The binder covered a patch where two kinds of surface met: a helical face mixing charged and aliphatic side chains, and a largely hydrophobic stretch of β-sheet bordered by loops. The patch belonged to a FeoA-like domain protein from Bacillota, and the binder was an 83-residue miniprotein. All structures and changes in binding described here came from a computational model of the interface, not from experiment.

Target sequence: MVKCLDQVTIGKKGTIEAIQTDHVTKERLESLGLIKGVEIEVVRKSPLGSPKIFRCLNTLVALRNDISRQIQVEVANE

Starting binder: MKEFLEIIRIPIPNGNSITLLYDEEKDYLVLKMNLPEEISQEDLIEAFEKLKERAEEAMKEKGIKNIEEKKEELKFFYEALKQ

The predicted pose of the binder on its target:
Amino acid sequence: MVKCLDQVTIGKKGTIEAIQTDHVTKERLESLGLIKGVEIEVVRKSPLGSPKIFRCLNTLVALRNDISRQIQVEVANE
Amino acid sequence: MKEFLEIIRIPIPNGNSITLLYDEEKDYLVLKMNLPEEISQEDLIEAFEKLKERAEEAMKEKGIKNIEEKKEELKFFYEALKQ
């Protein structure tokens, strides 16, 4: 199933399906390794729920929820 | 074609680092971390504290506005790392 990254549960992973930001933001996120087809895991979140920390290969990235909700991921389980 | 502005990078041994990045057009910070597999929580927090101590001056040198708002974002990054 495809869902927004900011709604993926801590400890779960998905495969990046799309980045639905403006073009410049998309290019910048892709420069971090957030590219269609790459696996991304939700590792931690702040007590208030934002930002969250994600793992993509050997890189950890902390992103605000208003950015990560614009990233769609394919999650293998129901 | 525009990349994130690199504000500051704190090196960690063996080619690792913790880097503060900024989107000049959308006005948000990103924390990028390349860490050794078994970094201790204490070493991670120490590296972030070094970054935080230098971040305000680095942001001013880069011409970043709304420094107080950015300092609040750094506090939230810190809280996430402590989890």

At the outset, the binder's Phe4 and Val30 lay against target Leu32, its Tyr28 against Ile67, Met33 against Leu60 and Phe77 against Ala62. Binder Asp23 and Lys26 formed salt bridges with target Arg28 and Asp22, respectively. Each mutant was compared with the parent, the best design up to that point.

The E3W, D23Y, E25T, F76M mutant was predicted to lose a great deal of affinity. No reliable complex could be modelled. The changes stripped three carboxylates from the binder near target Arg28, including the bridging Asp23, and replaced a ring that grazed target Ser46. Lost charge complementarity was a plausible cause, though no single change could be blamed.

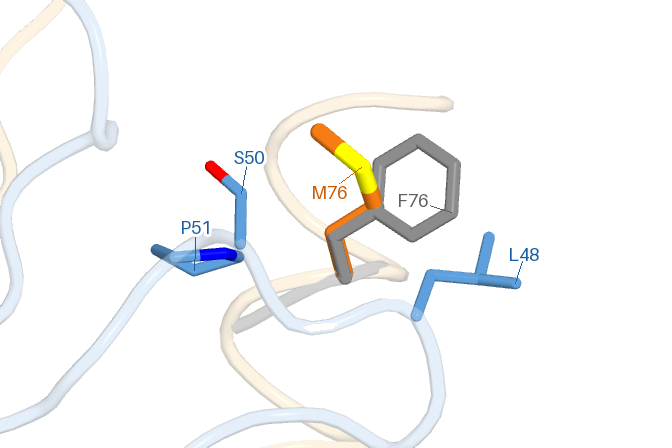
F76M, laid onto the parent's pose near target Leu48, Ser50 and Pro51, with the old side chain gray, the new one orange and target residues blue. Only one of the repeated predictions is pictured each time, with dashes for its possible hydrogen bonds; the text counts only contacts that most of the models share.

Introducing I8A brought a predicted improvement in binding, and this mutant became the parent. Neither side chain at this position in the binder's first strand made steady contact with the target, so the effect was presumably indirect. Elsewhere, binder Lys26 came to rest on target Ile67, and binder Asp27 paired with target Arg64.

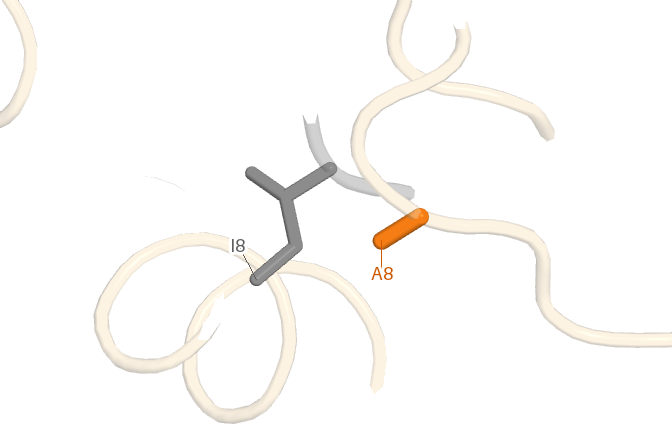
I8A, with no target residue near enough to be drawn.

With F4L and V30T, the binder was expected to bind far less avidly. The model found no convincing pose. Binder Phe4, in the N-terminal loop, had touched target Arg28 and Leu32, while Val30, in the third strand, had touched Leu32 and Val61. A smaller side chain and a new hydroxyl may together have spoiled this hydrophobic cluster.

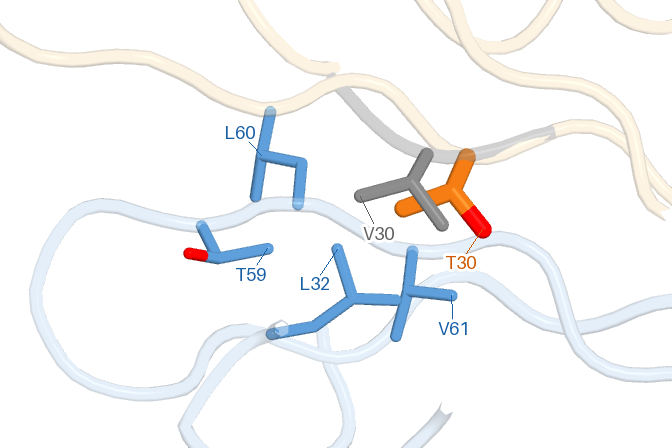
V30T beside target Leu32, Thr59, Leu60 and Val61.

The F4L, K26H, D27N, E69S mutant suffered a large predicted loss of affinity. Binder Leu4 still reached target Leu32 but no longer Arg28. His26 hydrogen-bonded to target Thr25 but gave up the salt bridge to Asp22, neutral Asn27 lost the one to Arg64, and Ser69 made no lasting contact. The damage could have come from lost packing, lost ion pairs or both.

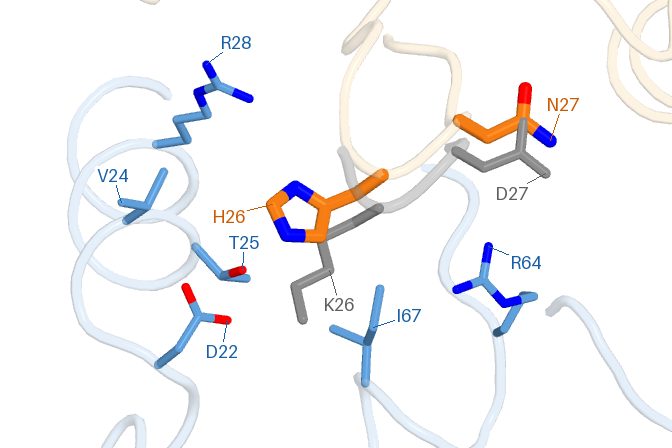
K26H and D27N among target Asp22, Thr25, Arg64 and Ile67.

Introducing A80W produced no real shift in predicted binding, and the parent was retained. Alanine, in the binder's second helix, had only brushed the target, whereas the indole lay against target Val43, Arg55 and Leu60. That gain may have been cancelled as binder Phe77 left target Val61 and Ala62, and binder Asp27 lost its salt bridge.

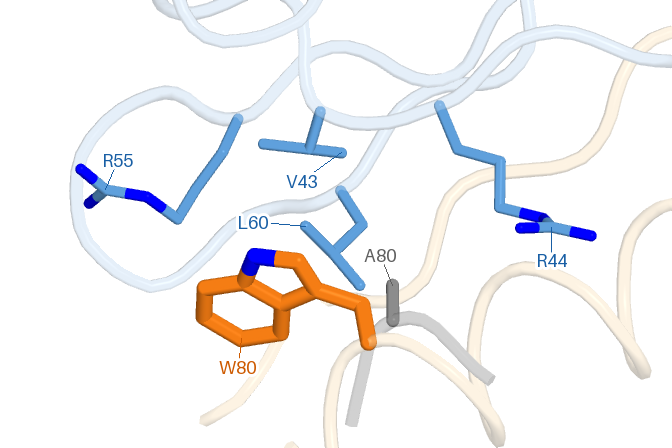
A80W with target Val43, Arg44, Arg55 and Leu60.

With F4L, Y28R, F76L and E79P, the binder was predicted to bind much more weakly. No dependable pose emerged. Binder Tyr28 had nestled among target Leu29, Val61, Leu63 and Ile67, an unpromising place for a charge. Rings were also removed at positions 4 and 76, and proline, which disrupts helices, replaced a glutamate paired with target Arg44. Any of these could have contributed.

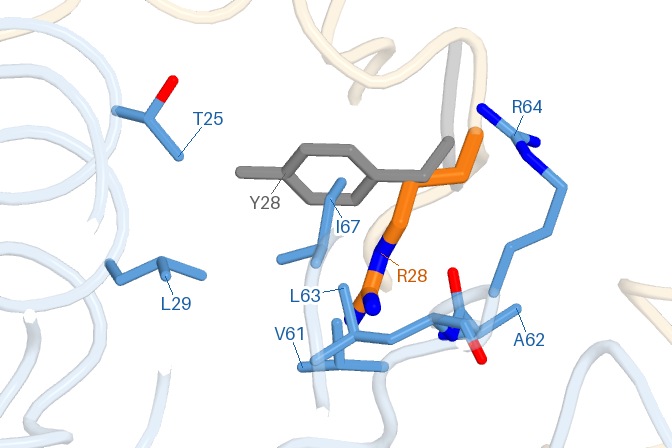
Y28R, laid onto the parent's pose near target Leu29, Val61, Leu63 and Ile67.

The F4W mutant lost affinity in the model. The indole kept the contacts with target Arg28 and Leu32 and added hydrogen bonds to Ser31 and the Arg28 backbone. The binder shifted, however, and although its Leu31 gained a backbone bond to target Ala62, its Lys26 lost contacts with Thr25, Arg64 and Ile67. The larger ring seemed to fit only at a cost elsewhere.

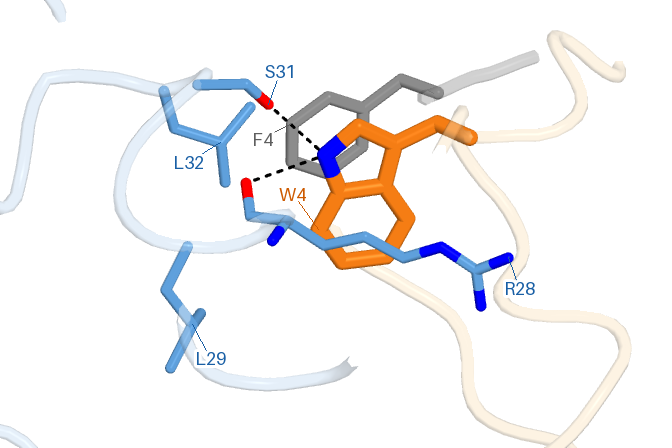
F4W against target Arg28, Leu29, Ser31 and Leu32.

Introducing E3D, F4V, E25Q and L31A led to a steep decline in computed binding. The complex could not be placed with confidence. Besides shortening Glu3, the changes removed the binder's Phe4 ring, neutralized the Glu25 that had paired with target Arg28, and truncated Leu31, which had lain on target Leu60. Their separate costs were unknown.

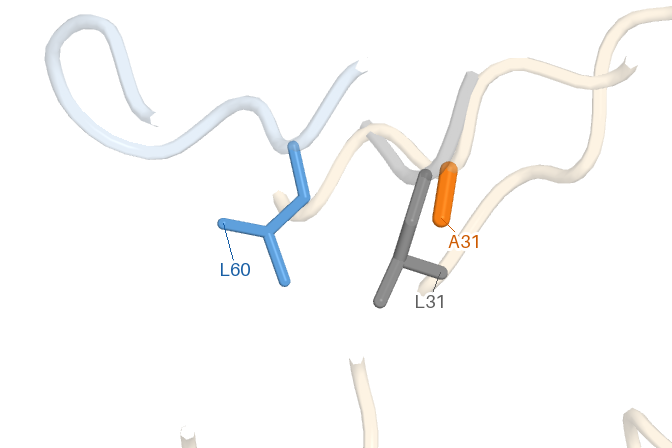
L31A, laid onto the parent's pose beside target Leu60.

With D23G and F76E, the binder was predicted to bind more avidly, and both changes passed into a new parent. Binder Glu76 hydrogen-bonded to target Ser46 and lay against Leu48 and Pro51, where the phenyl ring had covered Ser46, Pro47 and Ile53. Gly23 gave up the salt bridge to target Arg28, but in the shifted pose binder Glu24 formed one. Either change could have driven the gain, which came despite lost bonds to target Arg64.

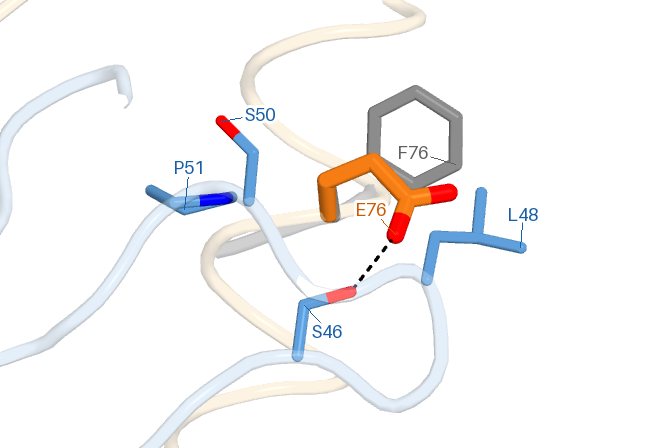
F76E, with the old binder laid onto the new pose, near target Ser46, Leu48, Ser50 and Pro51.

The E25D mutant kept about the same predicted affinity and was not adopted. The shorter acid in this binder loop preserved the salt bridge to target Arg28, the hydrogen bond to Thr25 and the contact with Val24. Binder Lys26 lost its pairing with target Asp22, while binder Asp27 regained a backbone bond to Arg64.

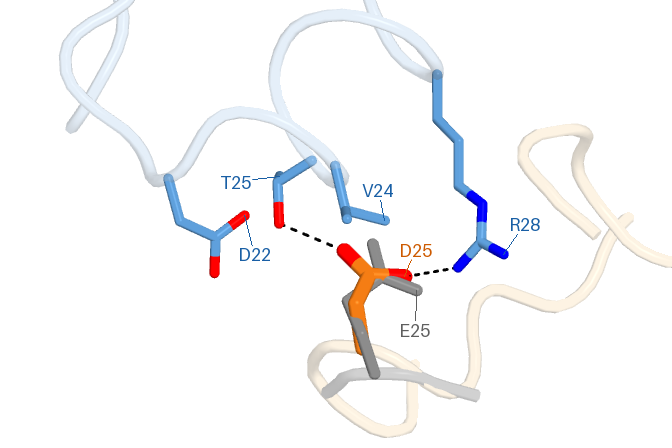
E25D with target Asp22, Val24, Thr25 and Arg28.

Introducing E73K and F77Y in the second helix caused a decline in predicted binding. Binder Glu73 had formed a salt bridge with target Arg64, and lysine set a like charge there instead. Tyr77 kept the contacts with target Pro51 and Ala62 and also reached Arg64. Charge reversal was the likelier culprit, although it was not tested alone.

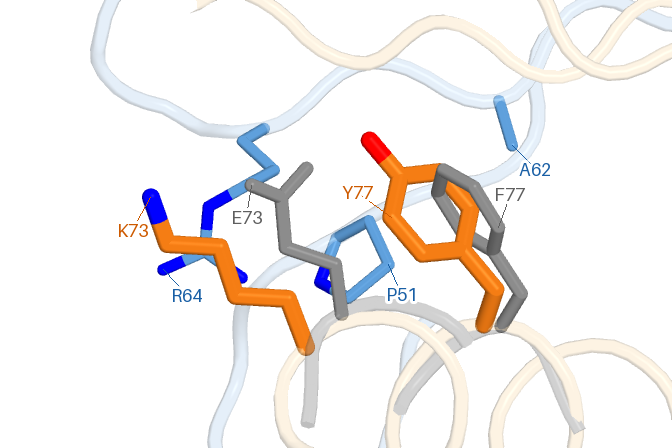
E73K and F77Y near target Pro51, Ala62 and Arg64.

With K32A, the binder was expected to bind far less tightly. Lys32, in its third strand, had rested on target Thr59, whereas alanine merely grazed Leu60. Binder Glu25 and Lys26 also lost contacts with the target. The long side chain may have helped to seat the strand, but its modest contact did not fully explain so large an effect.

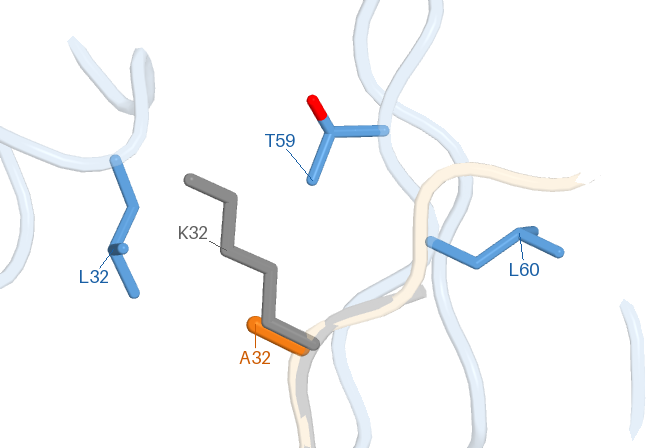
K32A near target Leu32, Thr59 and Leu60.

The E61K mutant held its predicted affinity, and the parent stood. Neither residue at this position in the binder's first helix engaged the target, which probably explained why a charge reversal was tolerated.

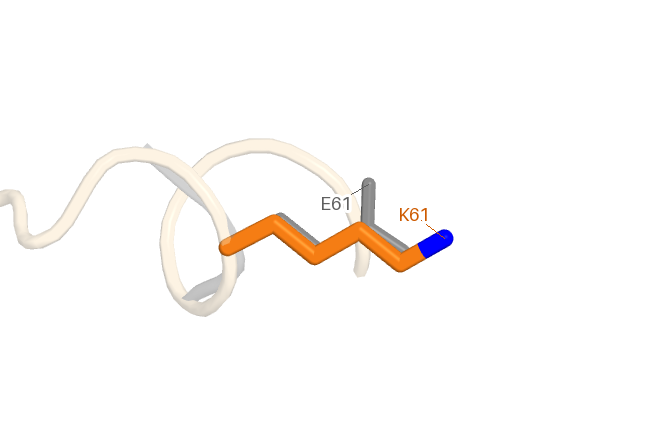
E61K, with no target residue within drawing distance.

Introducing E25S weakened predicted binding. The binder's serine kept the hydrogen bond to target Thr25 but lost the salt bridge to Arg28 and the packing around Val24. Binder Lys26 also parted from target Asp22, but that had happened without penalty in E25D. The comparison suggested that position 25 needed a carboxylate able to reach Arg28.

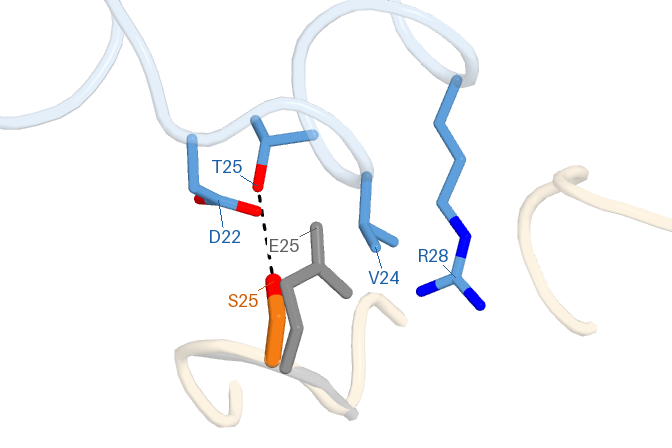
E25S with target Asp22, Val24, Thr25 and Arg28.

With K2L, E24P, K70R and F77M, the binder was predicted to bind more tightly, and all four changes were carried forward. Binder Leu2 settled on target Val24, Glu27 and Arg28, where lysine had made only glancing contact, and Met77 stayed on target Ala62. Pro24 surrendered a salt bridge to target Arg28 and Arg70 approached the like-charged Arg64, but binder Lys26 and Asp27 regained backbone bonds to Arg64. Better packing on the target helix may have outweighed the costs, though no change was isolated.

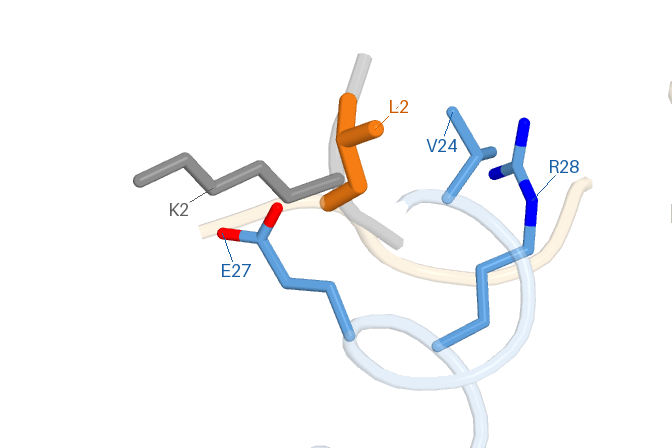
K2L beside target Val24, Glu27 and Arg28.

The Y28S, M77S mutant lost affinity in the prediction and was set aside. Binder Tyr28 had covered target Ile67, and Met77 had covered Ala62; the serines scarcely reached either. Binder Glu25 also slipped off target Thr25. Small polar side chains appeared to leave too much hydrophobic surface bare, at one site or both.

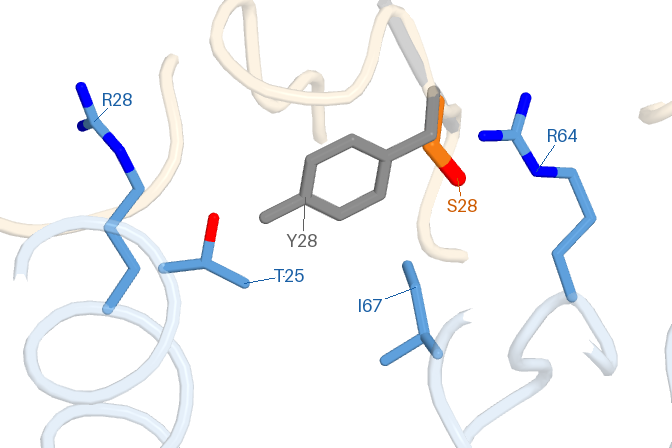
Y28S near target Thr25, Arg28, Arg64 and Ile67.

The best design combined I8A, D23G, F76E, K2L, E24P, K70R and F77M. It was predicted to bind far better than the starting binder, with a confidently modelled interface.

Final binder: MLEFLEIARIPIPNGNSITLLYGPEKDYLVLKMNLPEEISQEDLIEAFEKLKERAEEAMKEKGIKNIEERKEELKEMYEALKQ

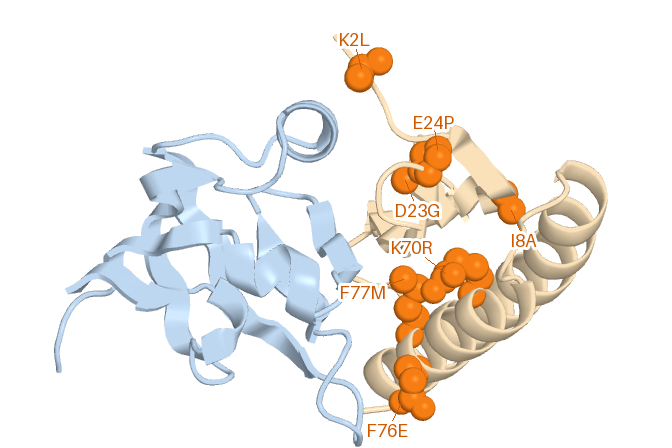
The final complex, with the target pale blue, the binder pale orange and side chains that differ from the start as orange spheres.

On the target's helical face, the predictions favored phenylalanine at binder position 4, against Arg28, Leu29 and Leu32, with leucine at position 2 alongside. They also favored an acid, Glu or Asp, at position 25 to meet target Arg28, while the acids at 23 and 24 could be given up in the combinations tried. Along the sheet, the favored design bonded the backbones of its Leu31 and Met33 to target Ala62 and Leu60, and laid Lys32 on Thr59. It covered target Ile67, Leu63 and Ala62 with the largely nonpolar Tyr28, Val30 and Met77, and offered Glu73 to Arg64 and Glu76 to Ser46.

The clearest predicted liabilities, each tested alone, were alanine at binder position 32, serine at 25 and tryptophan at 4. On weaker evidence from combined changes, the predictions also disfavored smaller residues at 4, a positive charge at 73, and small polar or charged replacements at 28, 30 and 77.